# Side-chain swaps in a nanobody against an OmpH family protein

The target is an OmpH family outer membrane protein from Bacteroidota.

Target sequence: MNTENQLRFNFAGKFRMFLVMMLIVSLGASFTSCKSSKKAAKKKAAMELAEKTAKAKTDLLAIINDDGRMTLEEKEFKLATIKRMNLEDQEVKDLIVQAEEVLARERAAVERKKEEERMQREKEARERELREGGQFRAINQSLDAVASASDVSSANARIREAMAAFAGDEVPVLILISSDGDIKDYDRPTTIRKYLEFIKDQKKSPNKVLNAVLDNNGKIKELELIKK

Starting nanobody, numbered sequentially: DVQLQESGGGSVQAGGSLTLSCTASGLSANKPDIGWYRQAPGKERELIATILSGGSTFYKDSVQGRFIITRDNTGDNTKSTVTLQMNRLKPEDTAVYYCNTGDRFYNLDTWGQGTRVTVSS

Predicted structure:
């Protein structure tokens, strides 16, 4: 082919090769597009699983190592969300167990604190009732009843009745000697048992209640007296 | 007869420590209530620490946290020893220190003869 014929042949050949290459690219694009689409979808799914797994590990460590940045309820909700993902990763499974143990301890501590606060409020209310409701009068009446008993048997029965208000036989009884403003002087304490025996023996109740401190069960754990 | 013997008194610089002992003998029980009192020059005797038979302790505010009362529960049922560990002593702690036991309501209590503590500045 002369230069012109070679050019026309080459141009015609280039056009057919371009059409064949367009057809091959079209078939190859369809075949490779189908195969490429399945490979791309599998790769995307694996990457999404890896991201979920990594985020789960991070979130679980945040629950385990939380320094007060989340509430207990927020951590419980987050843990439940992660558990519903059903991830197969063994480290995730182990961290879930750790997070459950941490939150169980935290829940127990919250409940203990609530119970302690409830008991403290009840104790404070009972002490207030004693001061404001004339309950010192009831204690004083018990002391007077022991002192005024007609015989030892009735005195001992009244001692048993009086003891019901106290945490035990060894409850300290403080005797106020003098007071100057906020400064109080006490003599050596006795116990409620010894004091009740004393007023039984003397047949006199020479002191009256100044104050009482209650335990968490509402029993007197410390009694303060002053001379009548 | 119940008898009390105090020991451990002496002179010490401010900030120093002393340990007083009170041995009660002639007891019918081995865990009497014991009180430590002190009398500074020109002042009335004051209660500063108590240990009850049940182990409860009470302190005057001026010694709270500095003084520690303890009972030695070892050995002989006819004796009881109670110690008063006095730490971070101040010149105002200068006094004669007495222990007391027995029933003060019946005037059946017993005093020791006292031990002198001097705290110099």
């Amino acid at each position: 082919m002369n230069t012109e014929n070679q050019l026309r042949f080459n141009f015609a050949g280039k056009f057919r090769m371009f059409l064949v290459m367009m057809l091959i690219v079209s078939l190859g694009a369809s075949f490779t597009s189908c195969k490429s689409s399945k490979k791309a979808a599998k790769k995307k799914a694996a990457m999404e699983l890896a991201e979920k797994t990594a985020k789960a590990k991070t979130d679980l460590l945040a629950i385990i190592n939380d320094d007060g940045r989340m509430t207990l309820e927020e951590k419980e909700f987050k843990l439940a969300t992660i558990k519903r993902m059903n991830l197969e990763d063994q480290e995730v499974k182990d961290l879930i167990v750790q997070a459950e143990e941490v939150l169980a301890r935290e829940r127990a501590a919250v409940e203990r604190k609530k119970e302690e606060e409830r008991m403290q409020r009840e104790k404070e209310a009972r002490e207030r009732e004693l001061r404001e409701g004339g309950q010192f009068r009831a204690i004083n009446q018990s002391l007077d009843a022991v002192a005024s008993a007609s015989d030892v048997s009735s005195a001992n029965a009244r001692i048993r009745e009086a003891m019901a208000a106290f945490a035990g036989d060894e409850v300290p009884v403080l005797i106020l000697i003098s007071s100057d403003g906020d400064i109080k002087d006490y003599d050596r304490p006795t116990t409620i048992r010894k004091y009740l025996e004393f007023i039984k023996d003397q047949k006199k109740s020479p002191n009256k209640v100044l104050n009482a401190v209650l335990d968490n069960n509402g029993k007197i754990k410390e009694l303060e007296l002053i001379k009548k | 007869d119940v008898q009390l013997q105090e020991s451990g008194g002496g002179s010490v610089q401010a900030g120093g420590s002393l340990t007083l002992s009170c041995t009660a003998s002639g007891l019918s029980a081995n865990k009497p209530d014991i009180g430590w009192y002190r009398q500074a020059p020109g002042k009335e005797r004051e209660l500063i620490a108590t240990i009850l038979s049940g182990g409860s302790t009470f302190y005057k505010d001026s010694v709270q946290g500095r003084f520690i009362i303890t009972r030695d529960n070892t050995g002989d049922n006819t004796k009881s020893t109670v110690t008063l560990q006095m730490n971070r002593l101040k010149p105002e702690d200068t006094a004669v220190y007495y222990c007391n036991t027995g029933d003060r309501f019946y005037n059946l209590d017993t005093w020791g003869q006292g031990t002198r503590v001097t705290v110099s500045s």

All structures and effects described here come from computer prediction, and none has been confirmed by experiment.

## Y106S

Our model suggests that Y106S enhances recognition of the target. The nanobody's CDR3 tyrosine packs against target F198 and D201 and hydrogen-bonds to D201, whereas serine makes no lasting contact. Elsewhere, binder L52 gains packing on target T190, while framework contacts with target D185 and D187 disappear. The contacts do not readily explain the improvement. Y106S is carried forward.

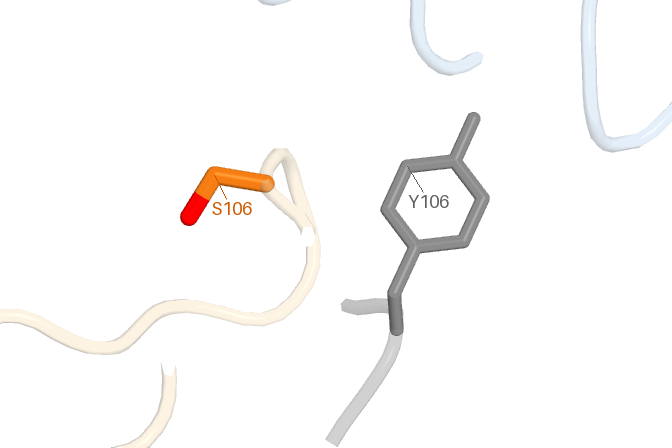
Y106S, with the old side chain (gray) overlaid on the new (orange); target residues, blue in these close-ups, are too distant to appear here. The close-ups each come from a single predicted structure, whose polar contacts are dashed; the discussion ignores those that don't recur across predictions.

## D33N/S53R

Binding is predicted to suffer badly with D33N/S53R, and the model cannot place this candidate reliably. In CDR1, D33 forms a salt bridge with target K194; in CDR2, S53 hydrogen-bonds to target E170 and K194. Asparagine removes a negative charge near that lysine and arginine adds a positive one, so either swap could be responsible.

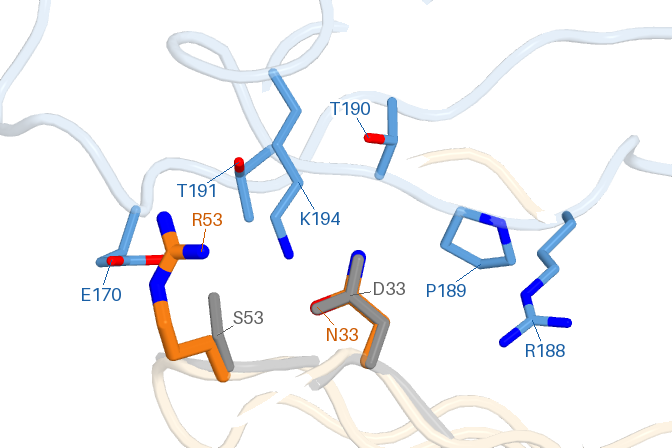
D33N/S53R laid onto the earlier pose, near target E170, R188 and K194.

## D33E/F105V

As a result of D33E/F105V, much predicted affinity is lost, and the pose becomes uncertain. Glutamate keeps the charge facing target K194 but lengthens the side chain. In CDR3, F105 lies against target I175, T190, Y195 and F198, a largely hydrophobic patch that valine is probably too small to cover.

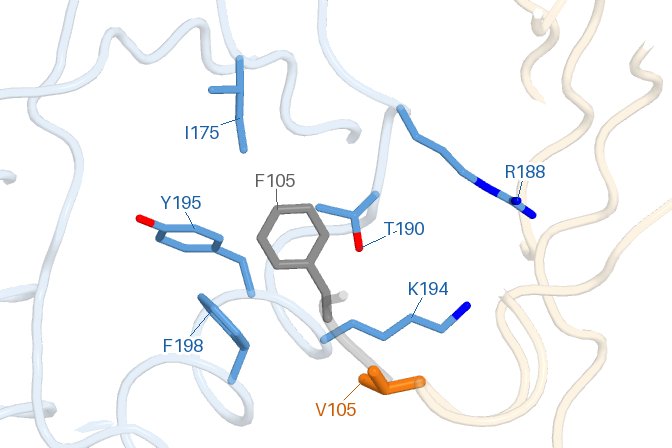
F105V laid onto the earlier pose, beside target I175, T190, Y195 and F198.

## L52P/F105L

L52P/F105L leaves predicted affinity far below the best design so far, with no dependable pose. In CDR2, L52 rests on target P172, P189, T190 and T191. Proline shortens its reach and constrains the backbone, while leucine at 105 gives up the flat ring beside the target's aromatics. Their effects cannot be separated.

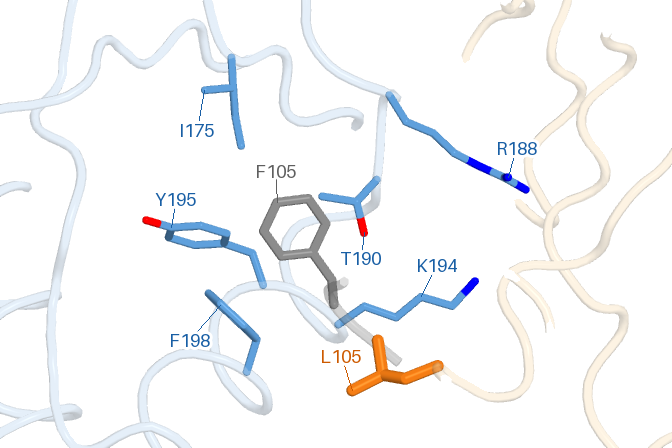
F105L laid onto the earlier pose, beside target I175, Y195 and F198.

## L52I/F105Y

The model suggests that L52I/F105Y severely hinders recognition, again leaving the placement unresolved. Both swaps look conservative, but isoleucine branches closer to the backbone and tyrosine brings a hydroxyl to the hydrophobic patch. Shape and polarity may matter here, although F105 is never changed alone.

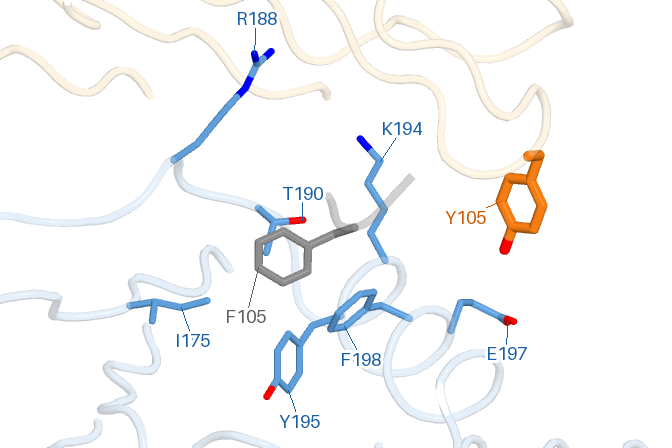
F105Y laid onto the earlier pose, near target Y195, E197 and F198.

## L52F

Evaluated by itself, L52F greatly hurts predicted binding and yields no trustworthy pose. The swap preserves hydrophobicity, so a plausible inference is that, in this version of the nanobody, the larger ring fits poorly against target P172 and P189 to T191.

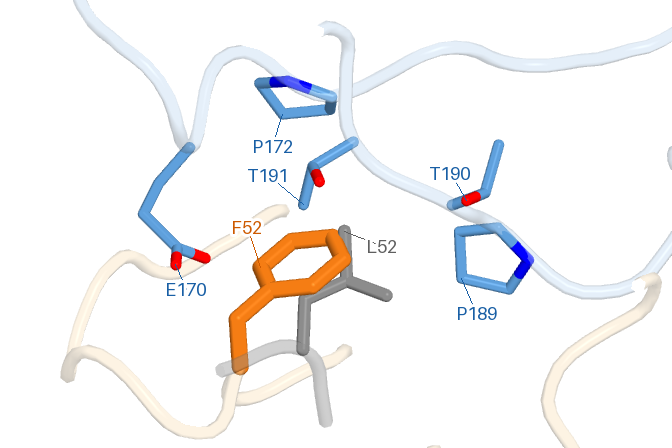
L52F beside target P172, P189, T190 and T191.

## F58L/T101W

With F58L/T101W, modelled affinity falls steeply and no convincing complex emerges. The CDR2 residue F58 covers target P172, L174 and P189, nonpolar surfaces suited to a broad ring. In CDR3, T101 only grazes target R188. Reduced packing at 58 or added bulk at 101 could explain the loss.

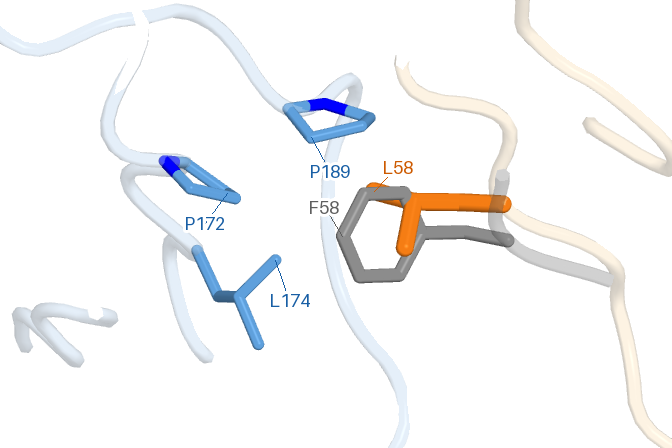
F58L beside target P172, L174 and P189.

## S56A

S56A roughly retains the predicted affinity of the best design so far. This CDR2 serine packs against target P172, and alanine only brushes it, suggesting that the contact contributes little. Serine stays.

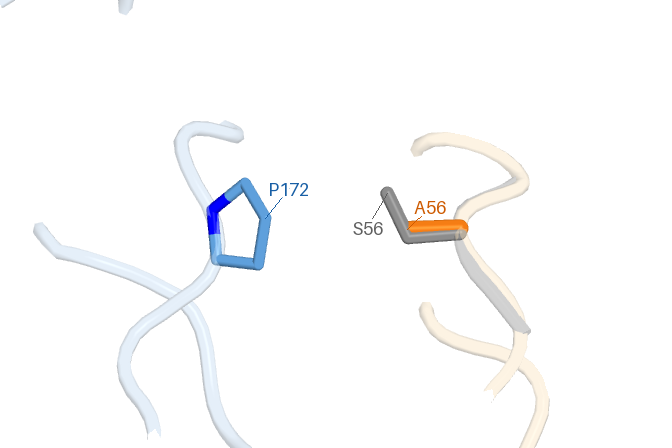
S56A next to target P172.

## T50D/D103N

Our model suggests that T50D/D103N strongly impairs recognition, leaving the binding mode undefined. In CDR2, T50 packs on target P189, where aspartate would press a charge against a nonpolar ring. In CDR3, D103 lies against target R188, and asparagine forfeits a potentially attractive charge. Either could be costly.

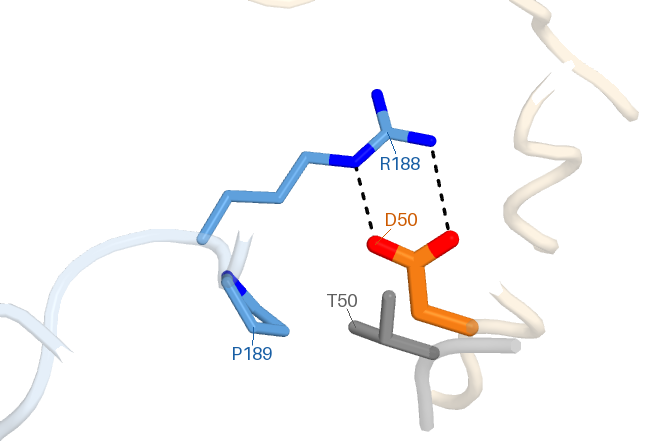
T50D near target R188 and P189.

## F58L/R104L

Computed binding is much poorer for F58L/R104L, which also lacks a reliable pose. Besides removing the ring at 58, the pair eliminates the salt bridge between CDR3 residue R104 and target D187. Both F58L candidates fare badly, which casts suspicion on that swap without isolating it.

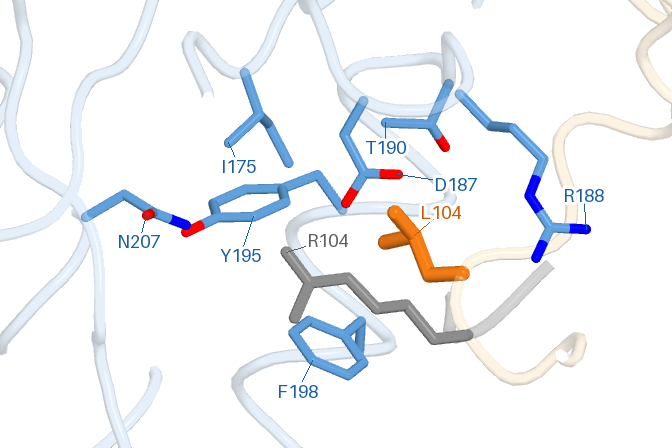
R104L near target I175, D187, R188 and T190.

## L52F/R104P

As a result of L52F/R104P, predicted affinity rises greatly, and this becomes the best design so far. The pose shifts. F52 covers the same target residues as leucine did, while P104 trades the salt bridge for packing on target I175, D187 and T190. The backbones of binder G55 and S56 gain hydrogen bonds to target E170. Binder L47 moves from target R188 to P189, F58 leaves P189, and N100 loses its hydrogen bond to R188.

Since L52F alone is strongly unfavorable, proline makes the difference between those two candidates, perhaps by shaping CDR3 for a pose that accommodates F52. R104P is not tested alone, so both swaps are carried forward together.

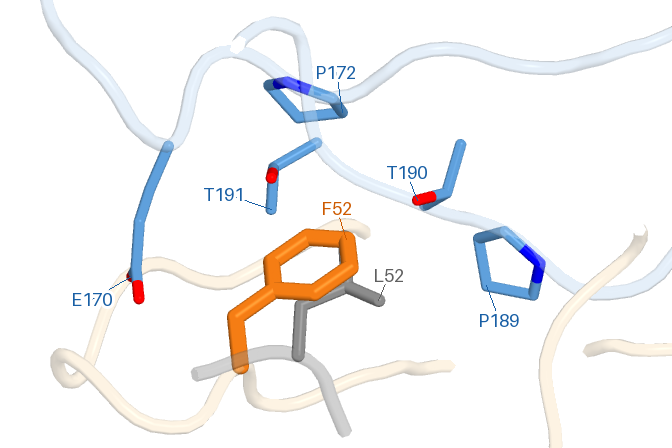
L52F with target E170, P172, P189, T190 and T191.

## F58R/G102F

F58R/G102F sharply diminishes predicted affinity relative to the new best design, and its placement is uncertain. F58 now packs on target P172, L174 and E222; arginine might pair with the glutamate but suits the other two poorly. In CDR3, G102 sits at the fringe of target R188 and P189, where a ring may find no room.

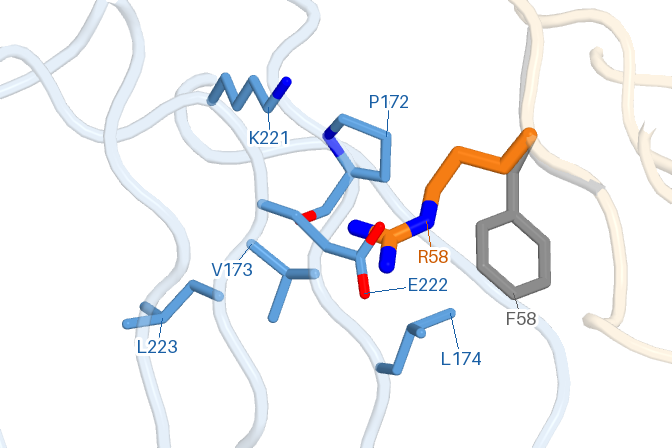
F58R laid onto the earlier pose, near target P172, L174 and E222.

## S56A in the shifted pose

The model suggests that S56A again has little effect on recognition. Serine now hydrogen-bonds to target E170 through both side chain and backbone. Alanine keeps the backbone bond and the packing, so the hydroxyl appears dispensable. The swap is not adopted.

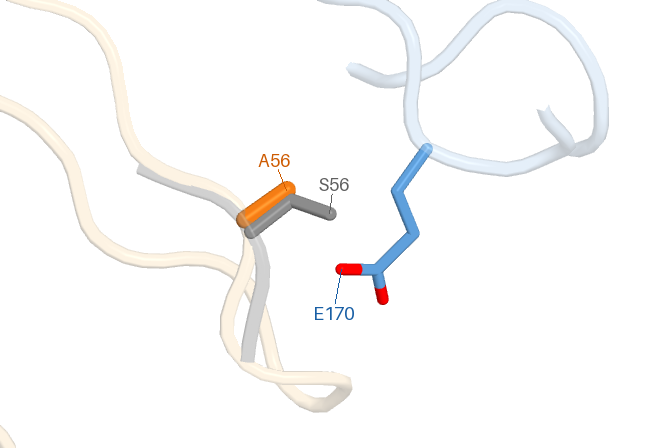
S56A next to target E170.

## P104N/D109Q

P104N/D109Q hurts predicted binding and is set aside. Asparagine packs on target R188 and hydrogen-bonds to its backbone, but gives up proline's contacts with target I175, D187 and T190. In CDR3, D109 forms a salt bridge with R188, which neutral glutamine scarcely reaches. Binder F58 regains target P189, but T50 loses it, and F105 leaves target K194. The new contacts apparently cannot offset these losses.

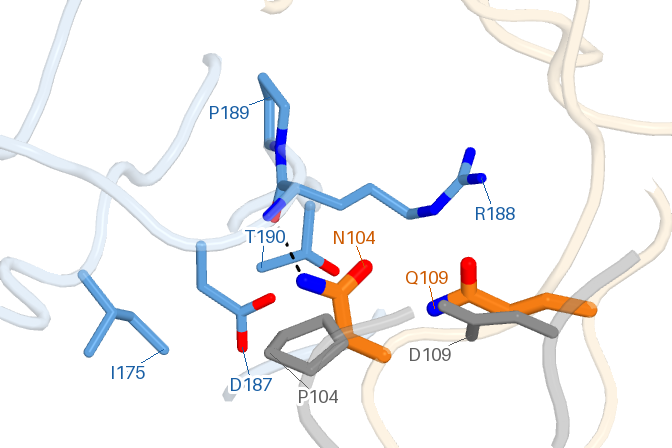
P104N/D109Q around target I175, D187, R188 and T190.

## P32L/F58Y

With P32L/F58Y, predicted affinity is gained, and both swaps are kept. Neither residue at CDR1 position 32 contacts the target consistently. Y58 preserves the packing on target P172, L174 and E222, while binder S106 loses a backbone hydrogen bond to target R188. Tyrosine's polar edge may suit E222, or leucine may relax CDR1, but the contacts do not reveal the cause.

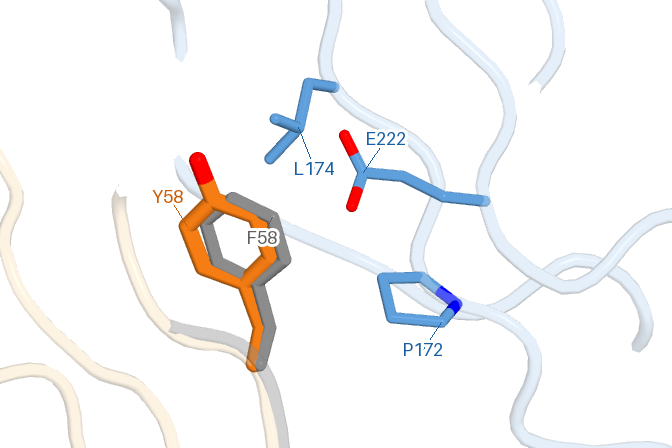
F58Y, with the old binder laid onto the new pose, beside target P172, L174 and E222.

## What this target wants from a binder

The best design overall carries P32L/L52F/F58Y/R104P/Y106S. It has a confidently modelled interface and is predicted to bind far better than the starting nanobody.

Final sequence: DVQLQESGGGSVQAGGSLTLSCTASGLSANKLDIGWYRQAPGKERELIATIFSGGSTYYKDSVQGRFIITRDNTGDNTKSTVTLQMNRLKPEDTAVYYCNTGDPFSNLDTWGQGTRVTVSS

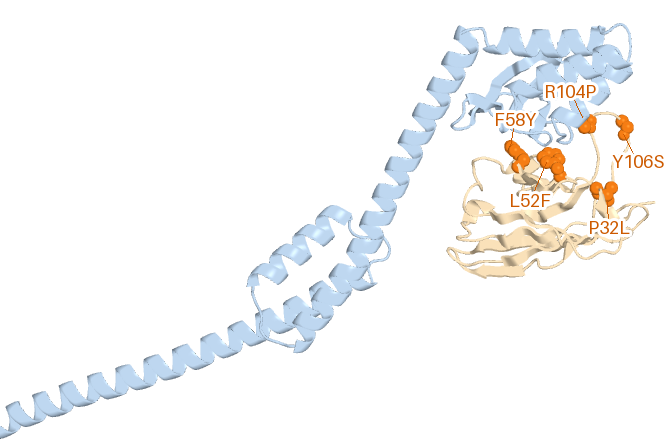
The final complex, with the target pale blue, the nanobody pale orange and the changed side chains as orange spheres.

The predictions favor hydrophobic packing around the target's P189 to T191 loop and its neighbors. Binder F52, paired with the compact, rigid P104, covers this loop, helped by L47 and T50. An aromatic residue at 58 lies on target P172 and L174, and phenylalanine at 105 meets the helix bearing target K194, Y195 and F198.

Around this packing, the favored design keeps acidic D33 and D109 opposite target K194 and R188. Binder N100 and W111 also engage R188, and the backbone of binder residues 54 to 56 hydrogen-bonds to target E170. Position 56 tolerates alanine, and 106 does better as serine than as tyrosine.

The predictions discourage F52 without P104. They also argue against nonaromatic residues at 58, replacing F105, neutralizing the acidic partners, adding charge at 50 or 53, and adding bulk at 101 or 102, although these cautions all rest on paired swaps.